The target was an HTH cro/C1-type domain-containing protein.

Target sequence: MNMFNPPHPGEFIKEVFLEPYGISYRTVAAKLKVSPSTFQRLIKQQSNVTPEMALRLSKTLGRSPESWLIMQDNYNLWQAKQNLNIDEVEKLAIPV

Starting minibinder sequence: MTIPELDAELEKFPDKRDGLIYMIKQMAKEAGVPEEQGFARFGYYLSLPDEQVAIVFEKVREVLHEKMLQ

Predicted complex (target, then binder):
Amino acid sequence: MNMFNPPHPGEFIKEVFLEPYGISYRTVAAKLKVSPSTFQRLIKQQSNVTPEMALRLSKTLGRSPESWLIMQDNYNLWQAKQNLNIDEVEKLAIPV
Amino acid sequence: MTIPELDAELEKFPDKRDGLIYMIKQMAKEAGVPEEQGFARFGYYLSLPDEQVAIVFEKVREVLHEKMLQ
């Protein structure tokens, strides 16, 4: 378990809803009305939560759709911060 | 800090949510990172119902135990 980066939504779902209760990814995919492969890619952190998936996750597992989208964005932002040299990016001067 | 010391401190928190917060702060302190970095990960878990918070509490405690054995 990585203790210091924002979680990918797939990791969060696995740790909170699957592993503790022994629930298969196939069971959750059926509730979400998506293919097992679609859900498995999310659990493996190989896809992003889309707005449609956020709505499905909200109905099936709870939390707001916005909470799911924000979780994905925070993960992606952290990943980008690891690879981007932000110091070379410049501020835009706005004329007064 | 040792495993018995950590577990003794955790017993002082009647609410597992408060015990989890304590462990997040200890991990951040030992790693030399801001507490916000620990809460960036674990804030999502702190809003869960009590039963699920207790599950996460035990997972984090196990991780800290493993680090202390190394």

All structures and binding effects described here were computed rather than measured, and would need confirmation by experiment.

## Step 1: Positions 44, 45 and 60

The binder bearing Y44->V, Y45->M and V60->Y was predicted to underperform the starting design, which remained the reference, meaning the best design so far. On binder helix 3, Y44 had rested against target P7, F12 and M71 and hydrogen-bonded to N74, while Y45 had covered target F12 and V16 and hydrogen-bonded to E15. Binder V60 had no steady partner. The variant could not be placed reliably on the target. A tyrosine offers both a broad ring and a hydroxyl, and valine and methionine offer neither, which may explain the decline.

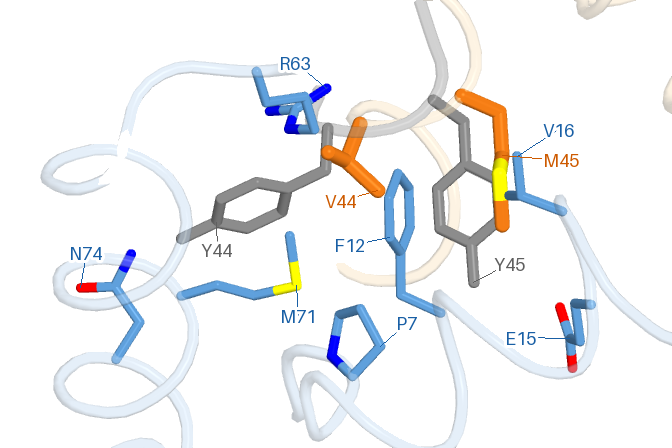
Binder Y44->V and Y45->M with target P7, F12, E15, V16, M71 and N74; old side chains are gray, new ones orange and target residues blue. Dashes in these pictures mark polar contacts in a single prediction; a bond that most other predictions lack is treated as absent in the text.

## Step 2: Positions 48 and 52

All told, the L48->F, Q52->I variant was expected to bind more weakly than the reference. L48, in the binder loop after helix 3, had touched target F12 and V16, and Q52 on helix 4 had also met V16. The new contacts were uncertain. Both mutations supplied nonpolar side chains to a nonpolar patch, so hydrophobic character alone was apparently insufficient.

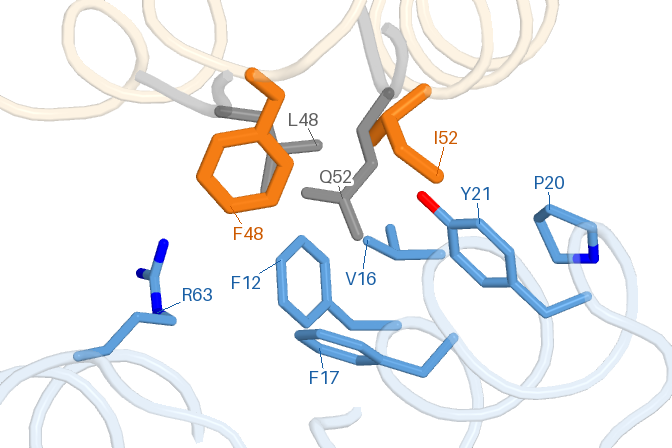
Binder L48->F and Q52->I with target F12, V16, F17 and Y21.

## Step 3: Positions 42 and 44

Predicted binding after F42->Y and Y44->D was worse than that of the reference. Binder F42, on helix 3, had lain against target M1 and M3, and the mutation added a hydroxyl to its ring. Aspartate at 44 substituted a short, charged group for the ring that had covered target P7, F12 and M71. Burying either polar group could be costly, although no dependable pose showed where they went.

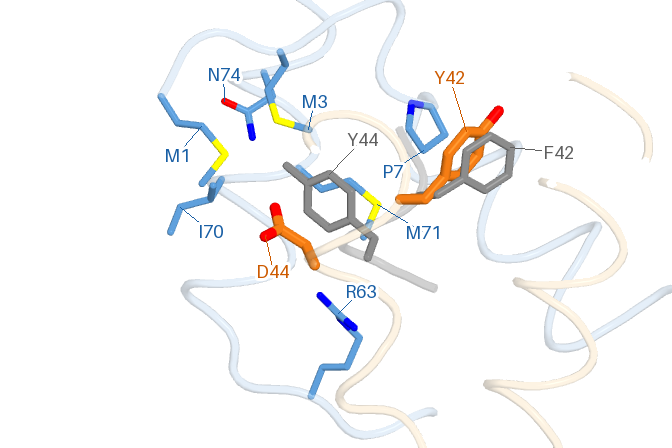
Binder Y44->D and F42->Y with target M1, M3, P7, M71 and N74.

## Step 4: Positions 45 and 48

The Y45->L, L48->R variant engaged the target less strongly than the reference did in the calculations. Its placement was unresolved, leaving only the old contacts as a guide. Leucine could not reproduce the hydrogen bond from binder Y45 to target E15, and arginine brought a charge to a position that had faced the nonpolar target residues F12 and V16.

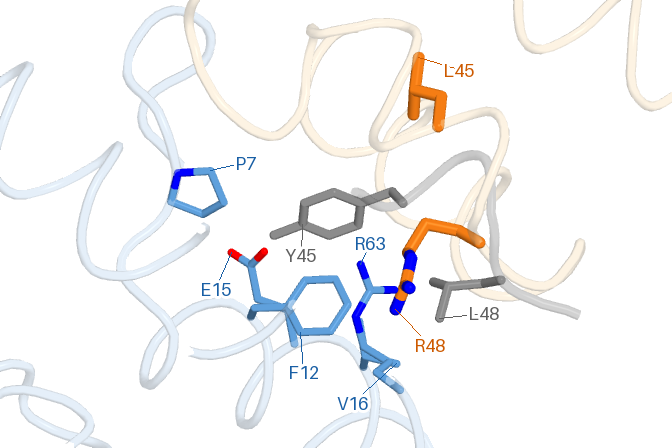
Binder Y45->L and L48->R, laid onto the reference pose, with target F12, E15 and V16.

## Step 5: Positions 40, 44 and 60

With A40->L, Y44->Q and V60->A, the binder was a weaker predicted hit than the reference. Binder A40 had only grazed target P6 and P7, and V60 had made no lasting contact. Glutamine can form hydrogen bonds but lacks the aromatic face of Y44. Lost packing was therefore a plausible cause, though the pose was uncertain and the other mutations may have contributed.

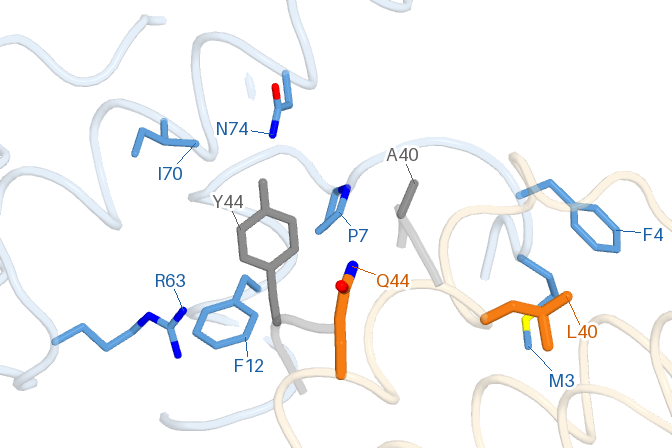
Binder Y44->Q and A40->L, laid onto the reference pose, with target F4, P7, F12 and N74.

## Step 6: Positions 11 and 52

The binder with E11->A and Q52->D fell short of the reference in predicted binding. The binder's E11, on helix 1, had no consistent target contact, whereas Q52 had leaned on target V16. A shorter, charged aspartate might suit that nonpolar neighbour poorly, but no trustworthy pose was available to check the idea.

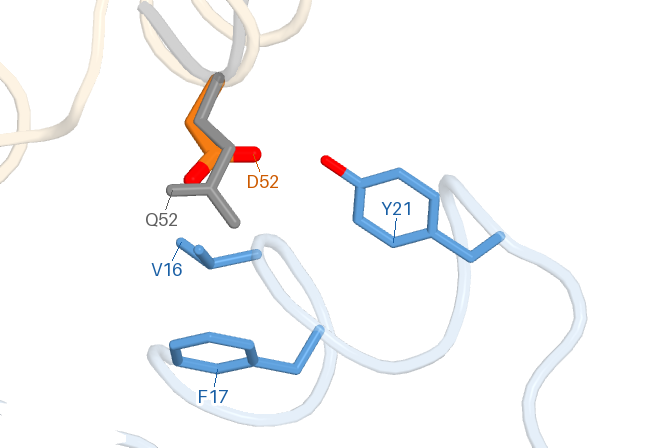
Binder Q52->D, laid onto the reference pose, with target V16, F17 and Y21.

## Step 7: Positions 27 and 31

The binder bearing M27->L and A31->W was computed to underperform the reference, still the starting design. On binder helix 2, M27 had contacted target M3 and F4, and A31 had also met F4. The variant found no well-defined position. Where an alanine already reaches its partner, tryptophan may have too little room, and branched leucine may adapt less readily than methionine.

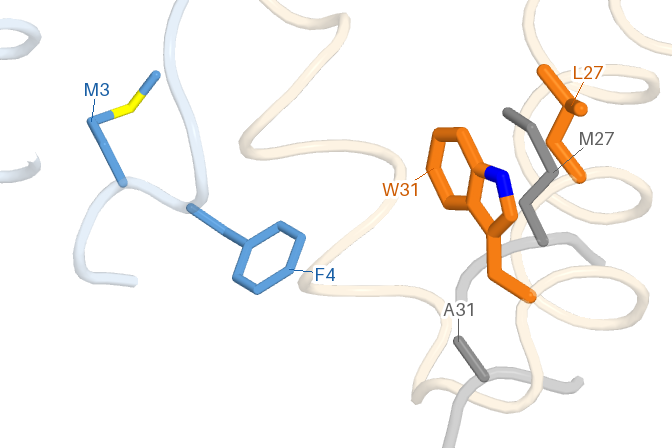
Binder M27->L and A31->W with target M3 and F4.

## Step 8: Positions 47, 56 and 67

All told, the S47->D, V56->M, K67->V variant was predicted to bind far more strongly than the reference. On binder helix 4, neither V56 nor K67 had held a steady contact. Now the longer M56 reached target V16, and the nonpolar V67 settled against target M3. Binder S47 had hydrogen-bonded to target R63, whereas D47 hardly met it, despite their opposite charges.

Elsewhere, binder F42 gained packing with target F4, and binder I55 with target Y21. Binder R41 lost its hydrogen bond to the target N5 backbone, while Q52 and V63 loosened from target V16 and M3, respectively. The new nonpolar contacts probably outweighed these losses, although no mutation was tested alone. All three were carried forward in the new reference.

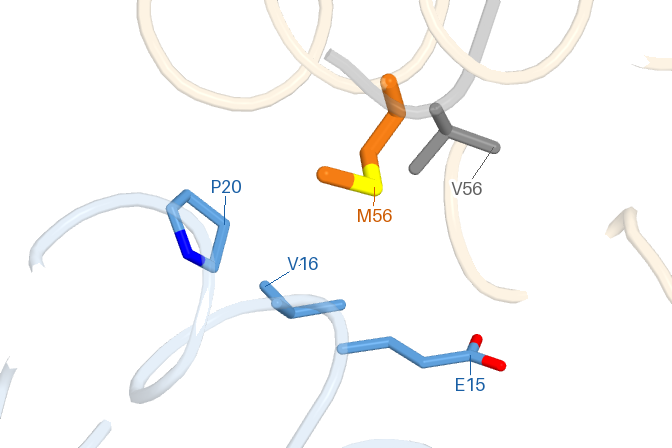
Binder V56->M with target E15, V16 and P20.

## Step 9: Positions 28, 33 and 52

Computed binding after A28->V, V33->M and Q52->A was far worse than that of the reference. Binder V33, in a loop, had pressed against target F4, with A28 at the edge of that contact. Binder Q52 had only brushed target V16, F17 and Y21. Enlarging residues near F4 may have crowded its ring, but the variant's pose was unreliable, and shortening residue 52 could also have mattered.

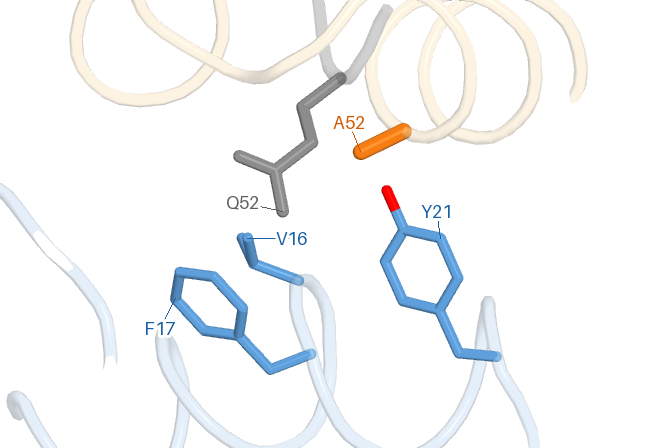
Binder Q52->A with target V16, F17 and Y21.

## Step 10: Positions 41 and 44

The R41->M, Y44->A variant was modelled as engaging the target far less strongly than the reference did. R41, on binder helix 3, had formed salt bridges with target E11 and E15 while touching M3 and F4. Neutral M41 lay against target F4, P6 and W78 without those bridges. Binder A44 retained the backbone hydrogen bond to target R63 but lost the tyrosine's packing and its bond to N74.

Binder Y45 and I55 also released target V16 and Y21, respectively. New contacts, including a backbone hydrogen bond from binder A40 to target N74, apparently could not compensate.

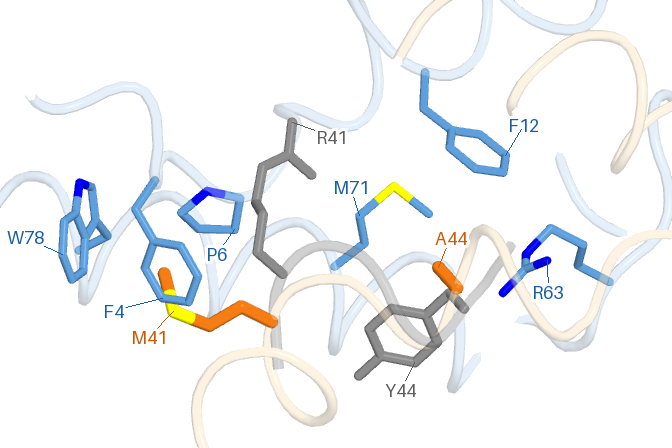
Binder R41->M and Y44->A, with the old binder laid onto the new pose, beside target F4, P6, F12, R63, M71 and W78.

## Step 11: Positions 37, 44 and 48

With Q37->Y, Y44->W and L48->I, the binder was a much weaker predicted hit than the reference. Binder Q37 had contacted target F4, and L48 had contacted target V16. Their replacements could not be located with confidence. Even conservative mutations alter shape: tryptophan is larger than tyrosine and lacks the hydroxyl available to target N74, while isoleucine branches closer to the backbone than leucine. Either difference, or the new ring at 37, could have spoiled the fit.

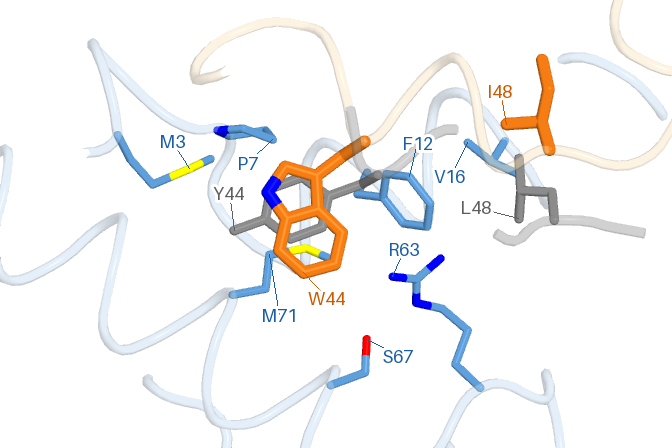
Binder Y44->W and L48->I with target P7, F12, V16, R63 and M71.

## Step 12: Positions 29 and 38

The binder with K29->E and G38->V was predicted to outbind the reference. G38, on binder helix 3, had scarcely reached target F4, whereas V38 packed against it, plausibly filling a gap. Binder residue 29 had no steady target contact before or after. In addition, binder R41 gained contact with target N5, and binder K59 gained packing and a salt bridge with target E15. Valine offered the more direct explanation, but an effect of the charge reversal could not be excluded. Both mutations passed into the new reference.

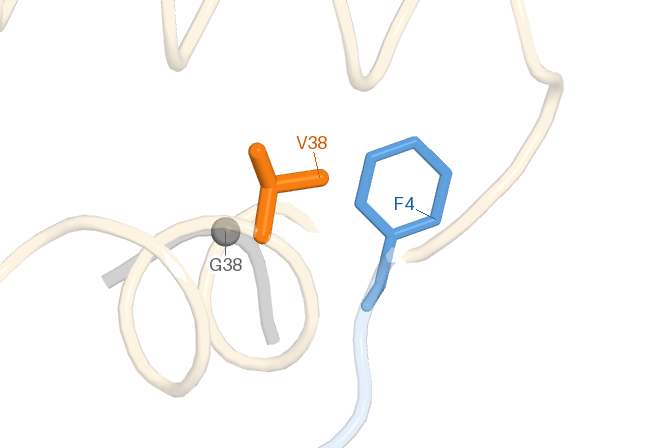
Binder G38->V with target F4.

## Step 13: Positions 44, 51 and 52

The binder bearing Y44->P, E51->K and Q52->P underperformed the reference by a wide predicted margin. Binder P44 still touched target P7 and F12 but lost M71 and the hydrogen bonds to R63 and N74. Binder K51 and P52 made closer contacts than their predecessors, both meeting target P20 and Y21. However, binder M27 and A31 left target F4, and R41 lost its salt bridge to target E15. Proline lacks the backbone hydrogen used in helical bonding, so distortion of helices 3 and 4 may have added to these losses.

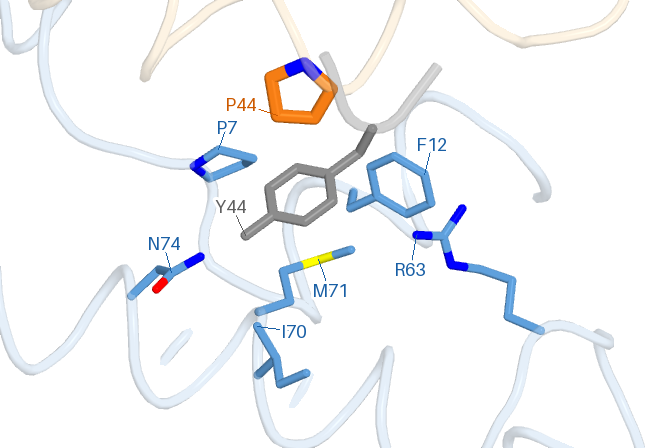
Binder Y44->P with target P7, F12, R63, M71 and N74.

## Step 14: Positions 48, 52 and 67

All told, the L48->W, Q52->I, V67->T variant was expected to bind far more weakly than the reference. Binder L48 had sat against target V16, with Q52 at the fringe, and V67 had met target M3. No convincing pose emerged. Tryptophan may have been too bulky for the loop position, while threonine introduced a hydroxyl at a nonpolar contact.

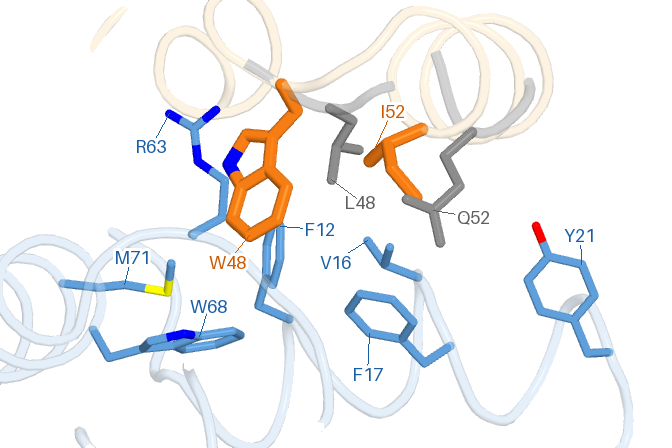
Binder L48->W and Q52->I with target F12, V16, F17 and Y21.

## Step 15: Positions 38 and 63

Modelled binding after V38->F and V63->Y was much worse than that of the reference. Binder V63 had skimmed target M3, and Y63 instead hydrogen-bonded to target E15, while binder R41 lost its salt bridge to that glutamate. F38 did not keep the valine's contact with target F4, and binder M27 and A31 lost F4 too. The comparison of glycine, valine and phenylalanine suggested a space that accommodated a small branched group but not a ring.

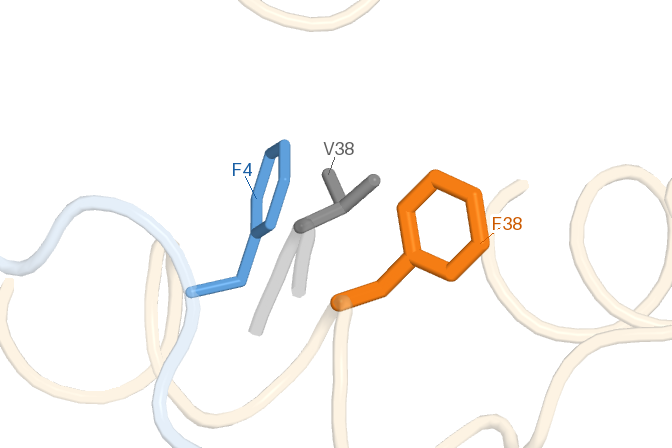
Binder V38->F with target F4.

## Step 16: Positions 48 and 51

The L48->F, E51->R variant was predicted to engage the target far less strongly than the reference did. Binder L48 had adjoined target V16, while E51 had only just reached target Y21. The new arrangement was uncertain. As in step 2, a rigid ring at 48 may have fitted poorly, although the charge reversal at 51 prevented a firm assignment.

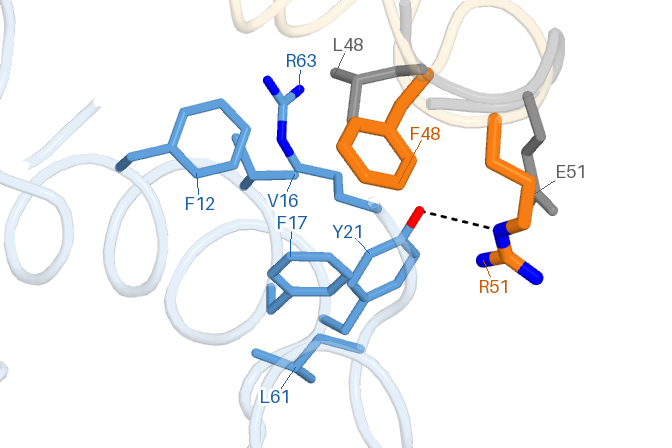
Binder L48->F and E51->R with target F12, V16, Y21 and R63.

## Step 17: Positions 41, 42 and 51

With R41->K, F42->S and E51->L, the binder was a far weaker computed hit than the reference. Binder R41 had bridged target E11 and E15, F42 had rested on target F4, and E51 had been peripheral. Lysine preserved the charge but not arginine's broad hydrogen-bonding group, and serine removed an aromatic surface. Without a reliable pose, either remained a possible cause.

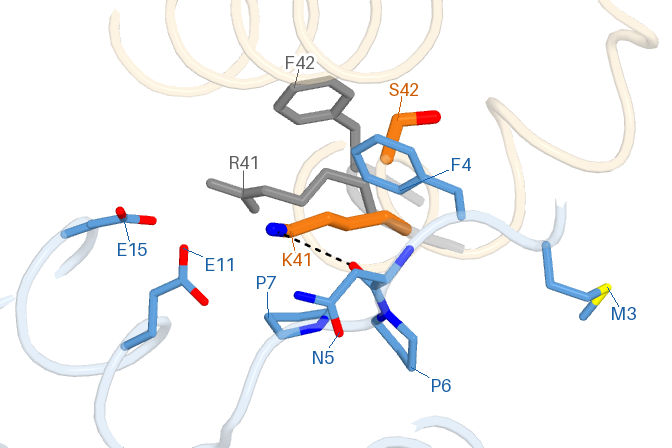
Binder R41->K and F42->S with target F4, N5, E11 and E15.

## The resulting design

The best design was the variant from step 12, which combined K29->E, G38->V, S47->D, V56->M and K67->V. It was predicted to bind far better than the starting design, and its interface was modelled with confidence.

Final sequence: MTIPELDAELEKFPDKRDGLIYMIKQMAEEAGVPEEQVFARFGYYLDLPDEQVAIMFEKVREVLHEVMLQ

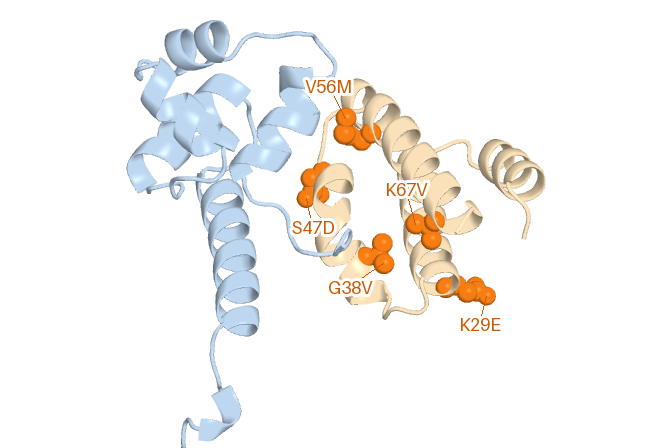
The whole final complex, with the target pale blue, the binder pale orange and side chains that differ from the start as orange spheres.

The predictions favored a close-fitting, mostly nonpolar enclosure for target F4, formed by binder M27, A31, V33, Q37, V38 and F42. On helix 3, they favored arginine at 41 to pair with target E11 and E15, and tyrosines at 44 and 45 to cover the target surface around F12 while hydrogen-bonding to N74 and E15. Nonpolar binder side chains extended the interface, with L48 and M56 on target V16, I55 on target P20 and Y21, and V67 on target M3. Binder K59 added a positive charge beside target E15.

The predictions disfavored variants that replaced binder R41, Y44, Y45 or L48, even with similar residues, or put large rings at 31 or 38. Because mutations always came in groups, these preferences remained inferences. Overall, the favored designs preserved the central tyrosines and salt bridges while adding moderately sized nonpolar side chains where contact had been slight or absent.